The target was a sulfurtransferase TusA family protein from Archaea.

Target sequence: MNIIDVRGDICPVPLLKCVKEIKKMKKGEILVVISDHPPAKRSIPIEMTEQGHKFKIYEKGPEFKIEIVVS

Starting nanobody (VHH), numbered sequentially along the chain: QVQLVESGGGLVQAGGSLRLSCAVSGRTSSVDIVGWFRQAPGKEREFVAGIVWRSGFSYVADSAKGRFTISRDNAKNSVYLQMDSLKPEDTALYYCAAQVDRDVLKVDNDGYYDYWGQGTQVTVSS

Predicted starting complex, target first:
Amino acid sequence: MNIIDVRGDICPVPLLKCVKEIKKMKKGEILVVISDHPPAKRSIPIEMTEQGHKFKIYEKGPEFKIEIVVS
Amino acid sequence: QVQLVESGGGLVQAGGSLRLSCAVSGRTSSVDIVGWFRQAPGKEREFVAGIVWRSGFSYVADSAKGRFTISRDNAKNSVYLQMDSLKPEDTALYYCAAQVDRDVLKVDNDGYYDYWGQGTQVTVSS
């Protein structure tokens, strides 16, 4: 399981860091993206869907995490 | 320059509970994740649970899921491992460890943990 903490980053940086890290990962590995930037809650799922990855979003106060299973 | 000290280990009967503590000191603002690992005699060290220091998001290994809970107390700079429904197979030396100043955190990869405690023994009798 790999985690990137992108709290404090704004679009497009959370998405760019997520895509960059996924390129280094193997099928079945998990990436967790931790963000406090609400637009990333939409943009990251859109891109993950286009790449064919499964994901779940979890909220905790002003923060959220997106757990992504690399396909 | 992060120091970790485990406590709370001991002898307990199967089905019992223990709470391990990890006191974190030094440059605690640089800590990204605190993890618990364990090593039984003759076995490789294995990941048990981890918690992201700033957010409180956590992950528990499949072997401990539903039985162990990791939490933090930022006021005390401490991380806790609550171990319930203990089994003889949980007998091991338990370590806490920290990843510091990393762009990518690898929760279950012990090679990514920069600082380690001395370990606390947990022994579960049948």

Every structure described here, and every gain, loss or lack of change in binding, was a computational estimate rather than a measurement.

The R54E+S55V variant was predicted to bind more tightly than the starting design, which had no reliably modelled position on the target. In the binder's CDR2, Glu54 now formed a salt bridge with target Arg7, and Val55 rested against target Arg7 and Glu63. Reversing the charge plausibly suited the basic arginine, while valine offered nonpolar surface to the stems of the charged side chains. The effects were not separated, and the pair was carried forward as the current lead.

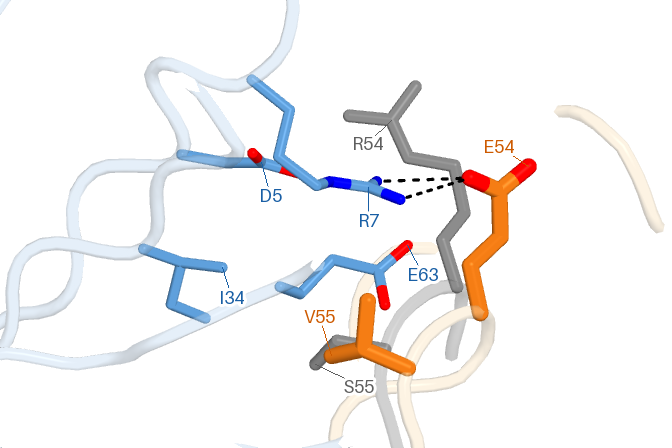
R54E+S55V near target Asp5, Arg7, Ile34 and Glu63, with old side chains in gray, new ones in orange and target residues in blue. These views use one predicted model apiece and draw its polar contacts as dashes; only those that persist from model to model count as bonds in the text.

Given F57W+D108E, the binder was expected to bind far worse than the current lead. Its Phe57 had lain against target Ile34, Lys60, Phe64 and Lys65, and Asp108 in CDR3 had hydrogen-bonded to the backbone of target Met1. Both substitutions kept the chemical class while adding size, yet the variant could not be placed with confidence, leaving no new contacts to show which was responsible.

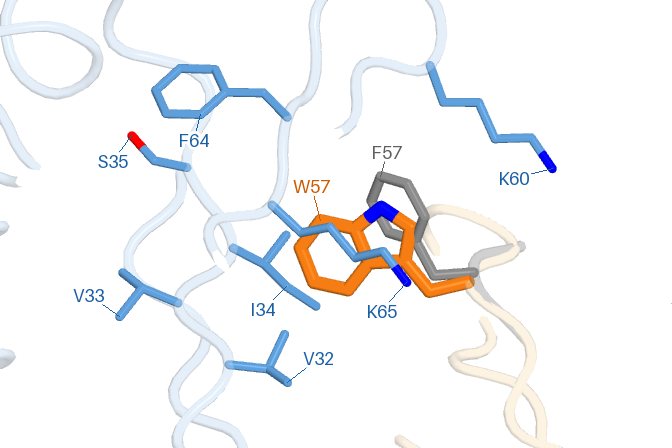
F57W overlaid on the earlier pose, near target Val32, Ile34, Lys60, Phe64 and Lys65.

For L105Y, the model returned greatly impaired binding. Leu105 in CDR3 had packed against target Ile3 and shared a backbone hydrogen bond with it, whereas tyrosine left no well-defined complex. A long ring with a polar tip may have fitted poorly where the two backbones ran so close.

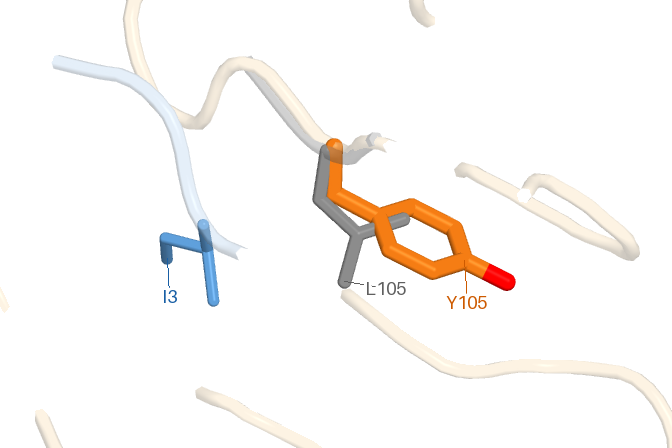
L105Y overlaid on the earlier pose, beside target Ile3.

With I33L+F57W, the binder ranked far above the current lead in predicted binding and replaced it. In CDR1, Ile33 had only grazed target Ile3, and Leu33 made no lasting contact. Trp57 kept the contacts with target Lys60, Phe64 and Lys65, gave up Ile34 and reached Tyr58 and Glu59, while binder Val107 gained packing against target Ile3. The broad indole may have covered this stretch of strand better. However, Trp57 had fared badly alongside D108E, so its companion substitution mattered and it could not take sole credit.

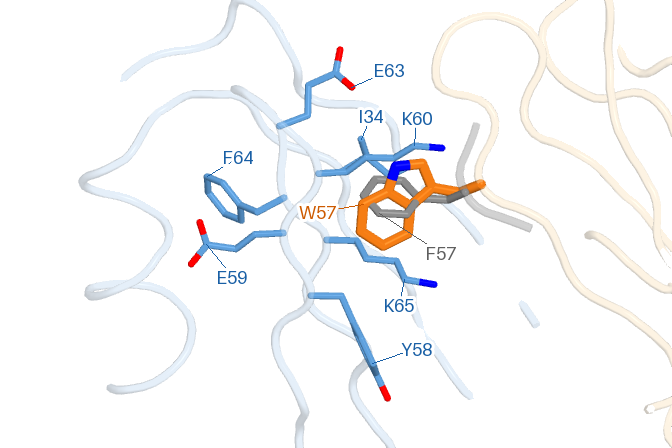
F57W among target Ile34, Tyr58, Glu59, Lys60, Glu63, Phe64 and Lys65.

For V55A+L105F, the model expected binding to fall. Binder Ala55 kept a hydrogen bond from its backbone to target Lys60 but lost valine's packing against Arg7 and Glu63. Binder Phe105 preserved both the packing and the backbone bond with target Ile3, and also touched Asp5. A methyl group was probably too short at position 55, although a cost from the ring could not be excluded.

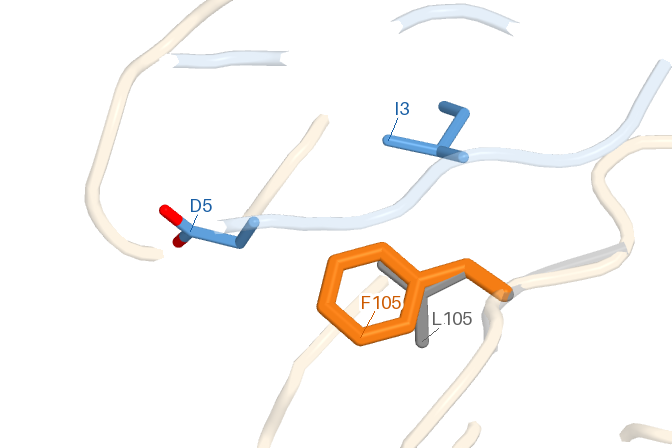
L105F beside target Ile3 and Asp5.

Once the binder acquired V55L+K106W, the complex was predicted to be far less stable. Leu55 retained valine's contacts and added target Ile34, while binder Val52 lost its hold on that same residue. Trp106 leaned on target Asn2, as lysine had. The longer leucine may have displaced its neighbour, but the added bulk and lost charge at position 106 could also have contributed.

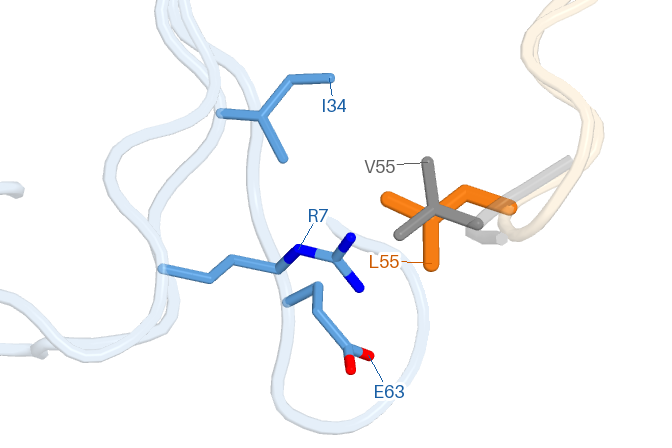
V55L near target Arg7, Ile34 and Glu63.

The Y59M variant was predicted to bind much less tightly than the current lead. Tyr59 in CDR2 had packed against target Met1 and Ile3 and hydrogen-bonded to Lys65; with methionine, no dependable arrangement emerged. The site seemed to favor tyrosine's combination of a rigid ring and a hydroxyl, both of which methionine lacks.

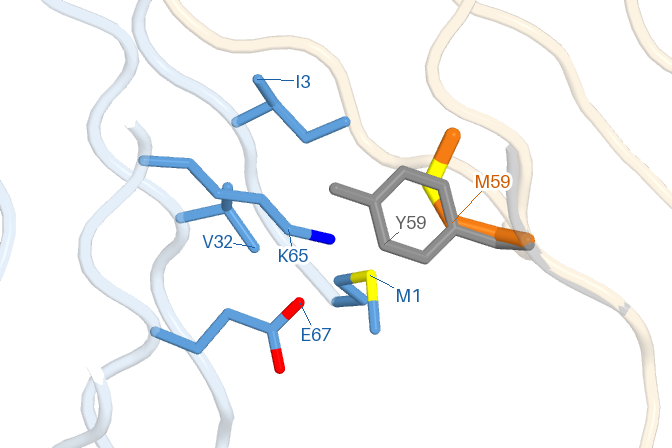
Y59M overlaid on the earlier pose, near target Met1, Ile3, Val32, Lys65 and Glu67.

Given V104Q+V107I, the binder was expected to bind far worse. Its Val104 had nestled against target Asn2, Ile4 and Glu21, and its Val107 against Met1 and Ile3, with a backbone hydrogen bond to Met1. The variant docked differently: Gln104 touched target Ile57 and hydrogen-bonded to Glu59, while Ile107 lay along target Tyr58, Glu59 and Lys60 and paired backbones with Glu59. One or both larger side chains may have been unable to fit along the target's N-terminus.

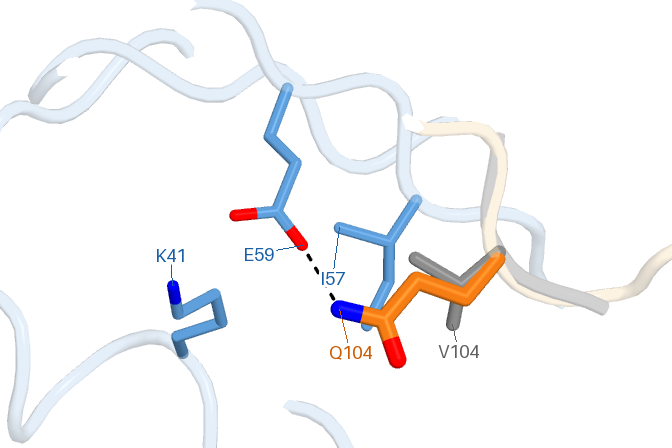
V104Q near target Lys41, Ile57 and Glu59, with the earlier binder overlaid on the variant's pose.

For V52S, the model returned severely impaired binding. Val52 in CDR2 had packed against target Ile34, but serine made no persistent contact, and binder Tyr59 also lost its hydrogen bond to target Lys65. This suggested that a small hydrophobic contact helped hold other CDR2 residues in place.

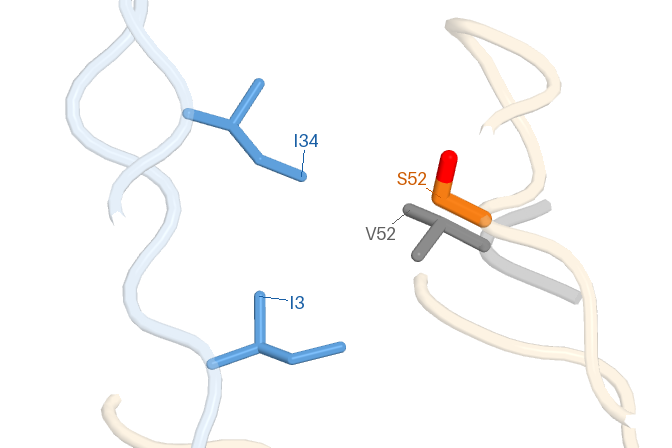
V52S near target Ile3 and Ile34.

With V55T+L105V, the binder ranked far below the current lead in predicted binding, and it adopted a different pose. Thr55 left target Arg7, Lys60 and Glu63 and only brushed Met1 and Glu67. Val105 left target Ile3 to pack against Lys56 and Tyr58, forming backbone hydrogen bonds with Ile57 and Glu59. Added polarity at position 55, shorter reach at 105, or both may have weakened the original arrangement.

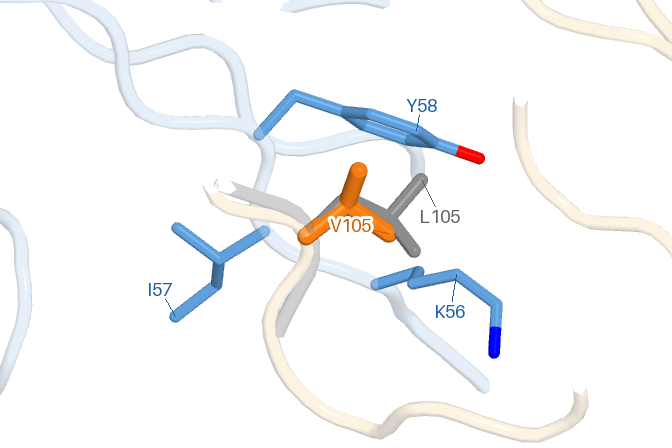
L105V near target Lys56, Ile57 and Tyr58, with the earlier binder overlaid on the variant's pose.

For D103E, the model expected binding to hold about level. Either acid at this CDR3 position only skimmed target Ile3 and Ile4, so an extra methylene apparently had little to act on. The substitution was not kept.

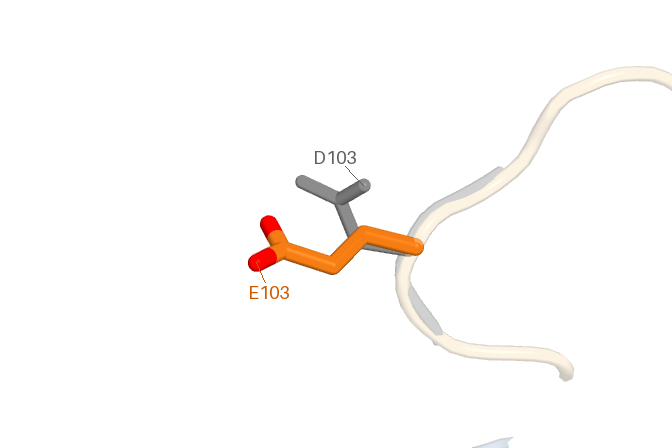
D103E, with no target residue near enough to be drawn.

Once the binder acquired E54I, the complex was predicted to be much less stable. Isoleucine could not replace the salt bridge between binder Glu54 and target Arg7, and the model no longer settled on a binding mode. Made alone, this substitution supported the inference that a negative charge here helped anchor CDR2.

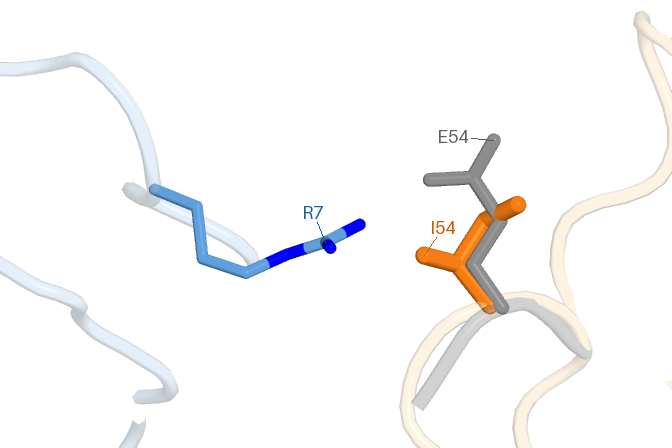
E54I overlaid on the earlier pose, beside target Arg7.

The D32Q variant was predicted to bind more tightly and became the current lead. The substitution removed a negative charge from CDR1, but neither Asp32 nor Gln32 touched the target consistently, so the contacts did not explain the gain.

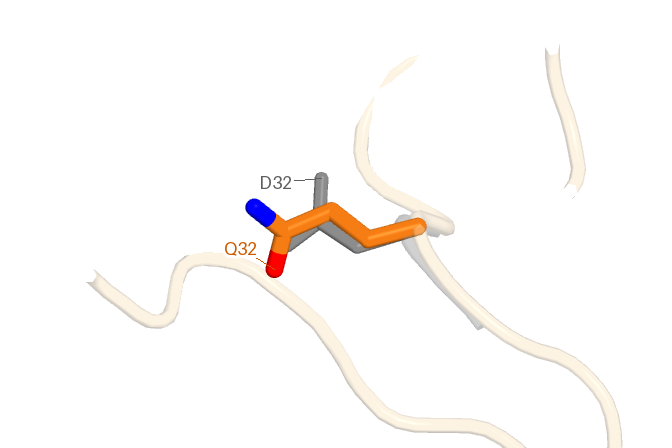
D32Q, with no target residue within drawing range.

Given V55E+D108M, the binder was expected to bind far worse. Glu55 kept its backbone bond to target Lys60, packed against Arg7 and Ile34, and formed a salt bridge with Arg7, but it also lay close to the acidic Asp5 and Glu63. Met108 lost aspartate's hydrogen bond to the backbone of target Met1 and found no steady partner. Charge repulsion, the missing bond, or both probably outweighed the new salt bridge.

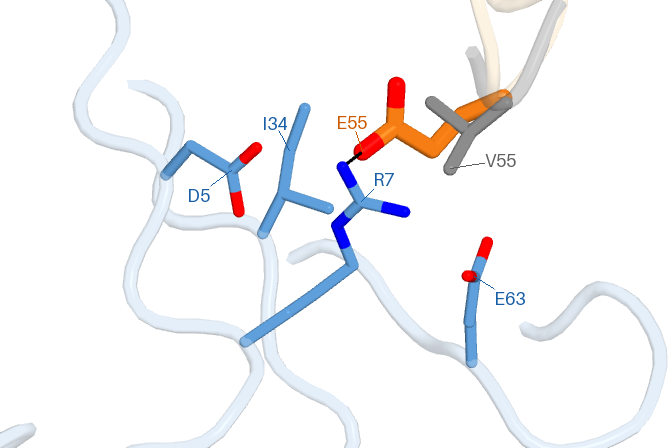
V55E among target Asp5, Arg7, Ile34 and Glu63.

For V52N+L105V, the model returned impaired binding. Binder Asn52 made only glancing contact with target Ile3 and Ile34, where valine had packed against the latter. Binder Tyr59 gained packing against target Ile3 but lost its hydrogen bond to Lys65. Since Val105 kept leucine's interactions with target Ile3, the resemblance to V52S pointed toward position 52 without isolating it.

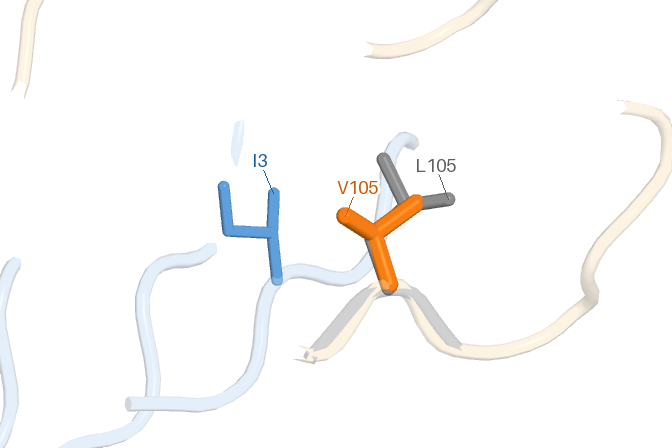
L105V beside target Ile3.

With Y59P+D108G, the binder ranked far below the current lead in predicted binding and had no trustworthy placement. Its Tyr59 had touched target Met1 and hydrogen-bonded to Lys65, while its Asp108 had bonded to the backbone of target Met1. Neither replacement could supply those side-chain bonds, and proline may also have distorted the binder's backbone.

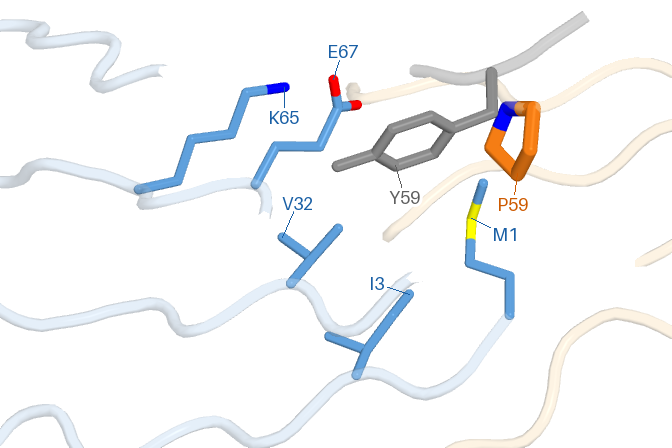
Y59P near target Met1, Ile3, Val32, Lys65 and Glu67.

For S29F, the model expected binding to stay about the same. Neither serine nor phenylalanine at this CDR1 position engaged the target steadily, so the ring presumably had no target surface to bury. The current lead was retained.

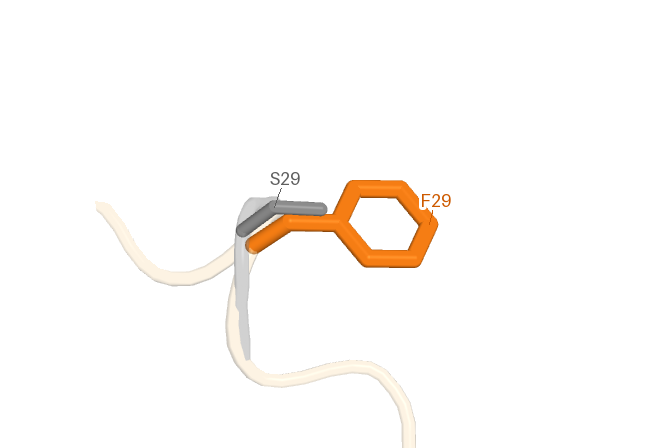
S29F, with no target residue close enough to appear.

Once the binder acquired V104R, the complex was predicted to be far less stable. Arg104 still touched target Asn2 and formed a salt bridge with Glu21, but valine's packing against Ile4 and Glu21 was gone. An ion pair, which costs both partners some of their hydration, apparently could not replace the fit of a compact nonpolar side chain.

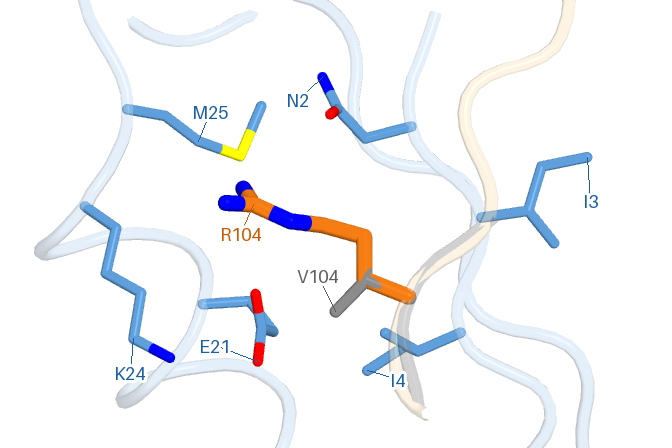
V104R near target Asn2, Ile3, Ile4, Glu21, Lys24 and Met25.

The best design overall carried D32Q+I33L+R54E+S55V+F57W. It was predicted to bind far better than the starting nanobody, with a confidently modelled interface.

Final sequence: QVQLVESGGGLVQAGGSLRLSCAVSGRTSSVQLVGWFRQAPGKEREFVAGIVWEVGWSYVADSAKGRFTISRDNAKNSVYLQMDSLKPEDTALYYCAAQVDRDVLKVDNDGYYDYWGQGTQVTVSS

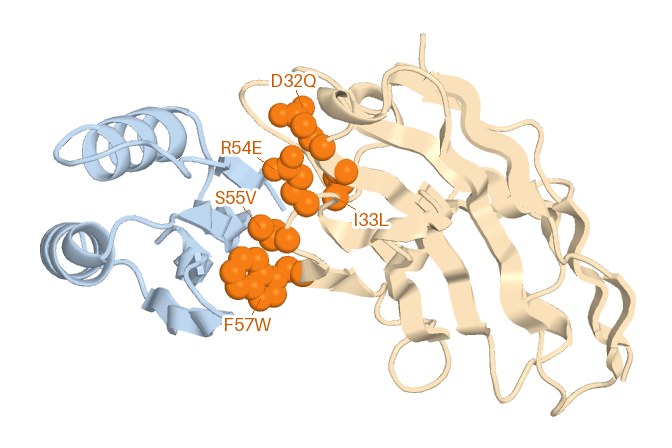
The whole final complex, with the target in pale blue, the binder in pale orange and side chains that differ from the start as orange spheres.

The predictions favored a binder that held this target through CDR2 and CDR3. In CDR2, they favored an acid at position 54 opposite target Arg7, with compact valines at 52, against target Ile34, and at 55, against target Arg7 and Glu63. The backbones of binder Val55 and Gly56 hydrogen-bonded to target Lys60. Aromatic residues completed this surface: Trp57, favored in company with Leu33, spread over target Tyr58, Glu59, Lys60 and Lys65, while Tyr59 touched target Met1 and hydrogen-bonded to Lys65. Away from these contacts, glutamine was preferred to aspartate at binder position 32.

In CDR3, the predictions favored close pairing with the target's N-terminus. Binder Leu105 and Val107 combined aliphatic packing with backbone hydrogen bonds to target Ile3 and Met1, respectively. Val104 fitted against target Asn2, Ile4 and Glu21, Lys106 lay on target Asn2, and Asp108 bonded to the backbone of target Met1.

The changes most clearly disfavored in the binder were a polar residue at 52, loss of the acid at 54 or the tyrosine at 59, arginine at 104 and tyrosine at 105. Replacing Val55, Lys106, Val107 or Asp108 was also disfavored, though only in paired substitutions. On this surface, the predictions argued against adding a contact or a salt bridge at the expense of existing packing and hydrogen bonds.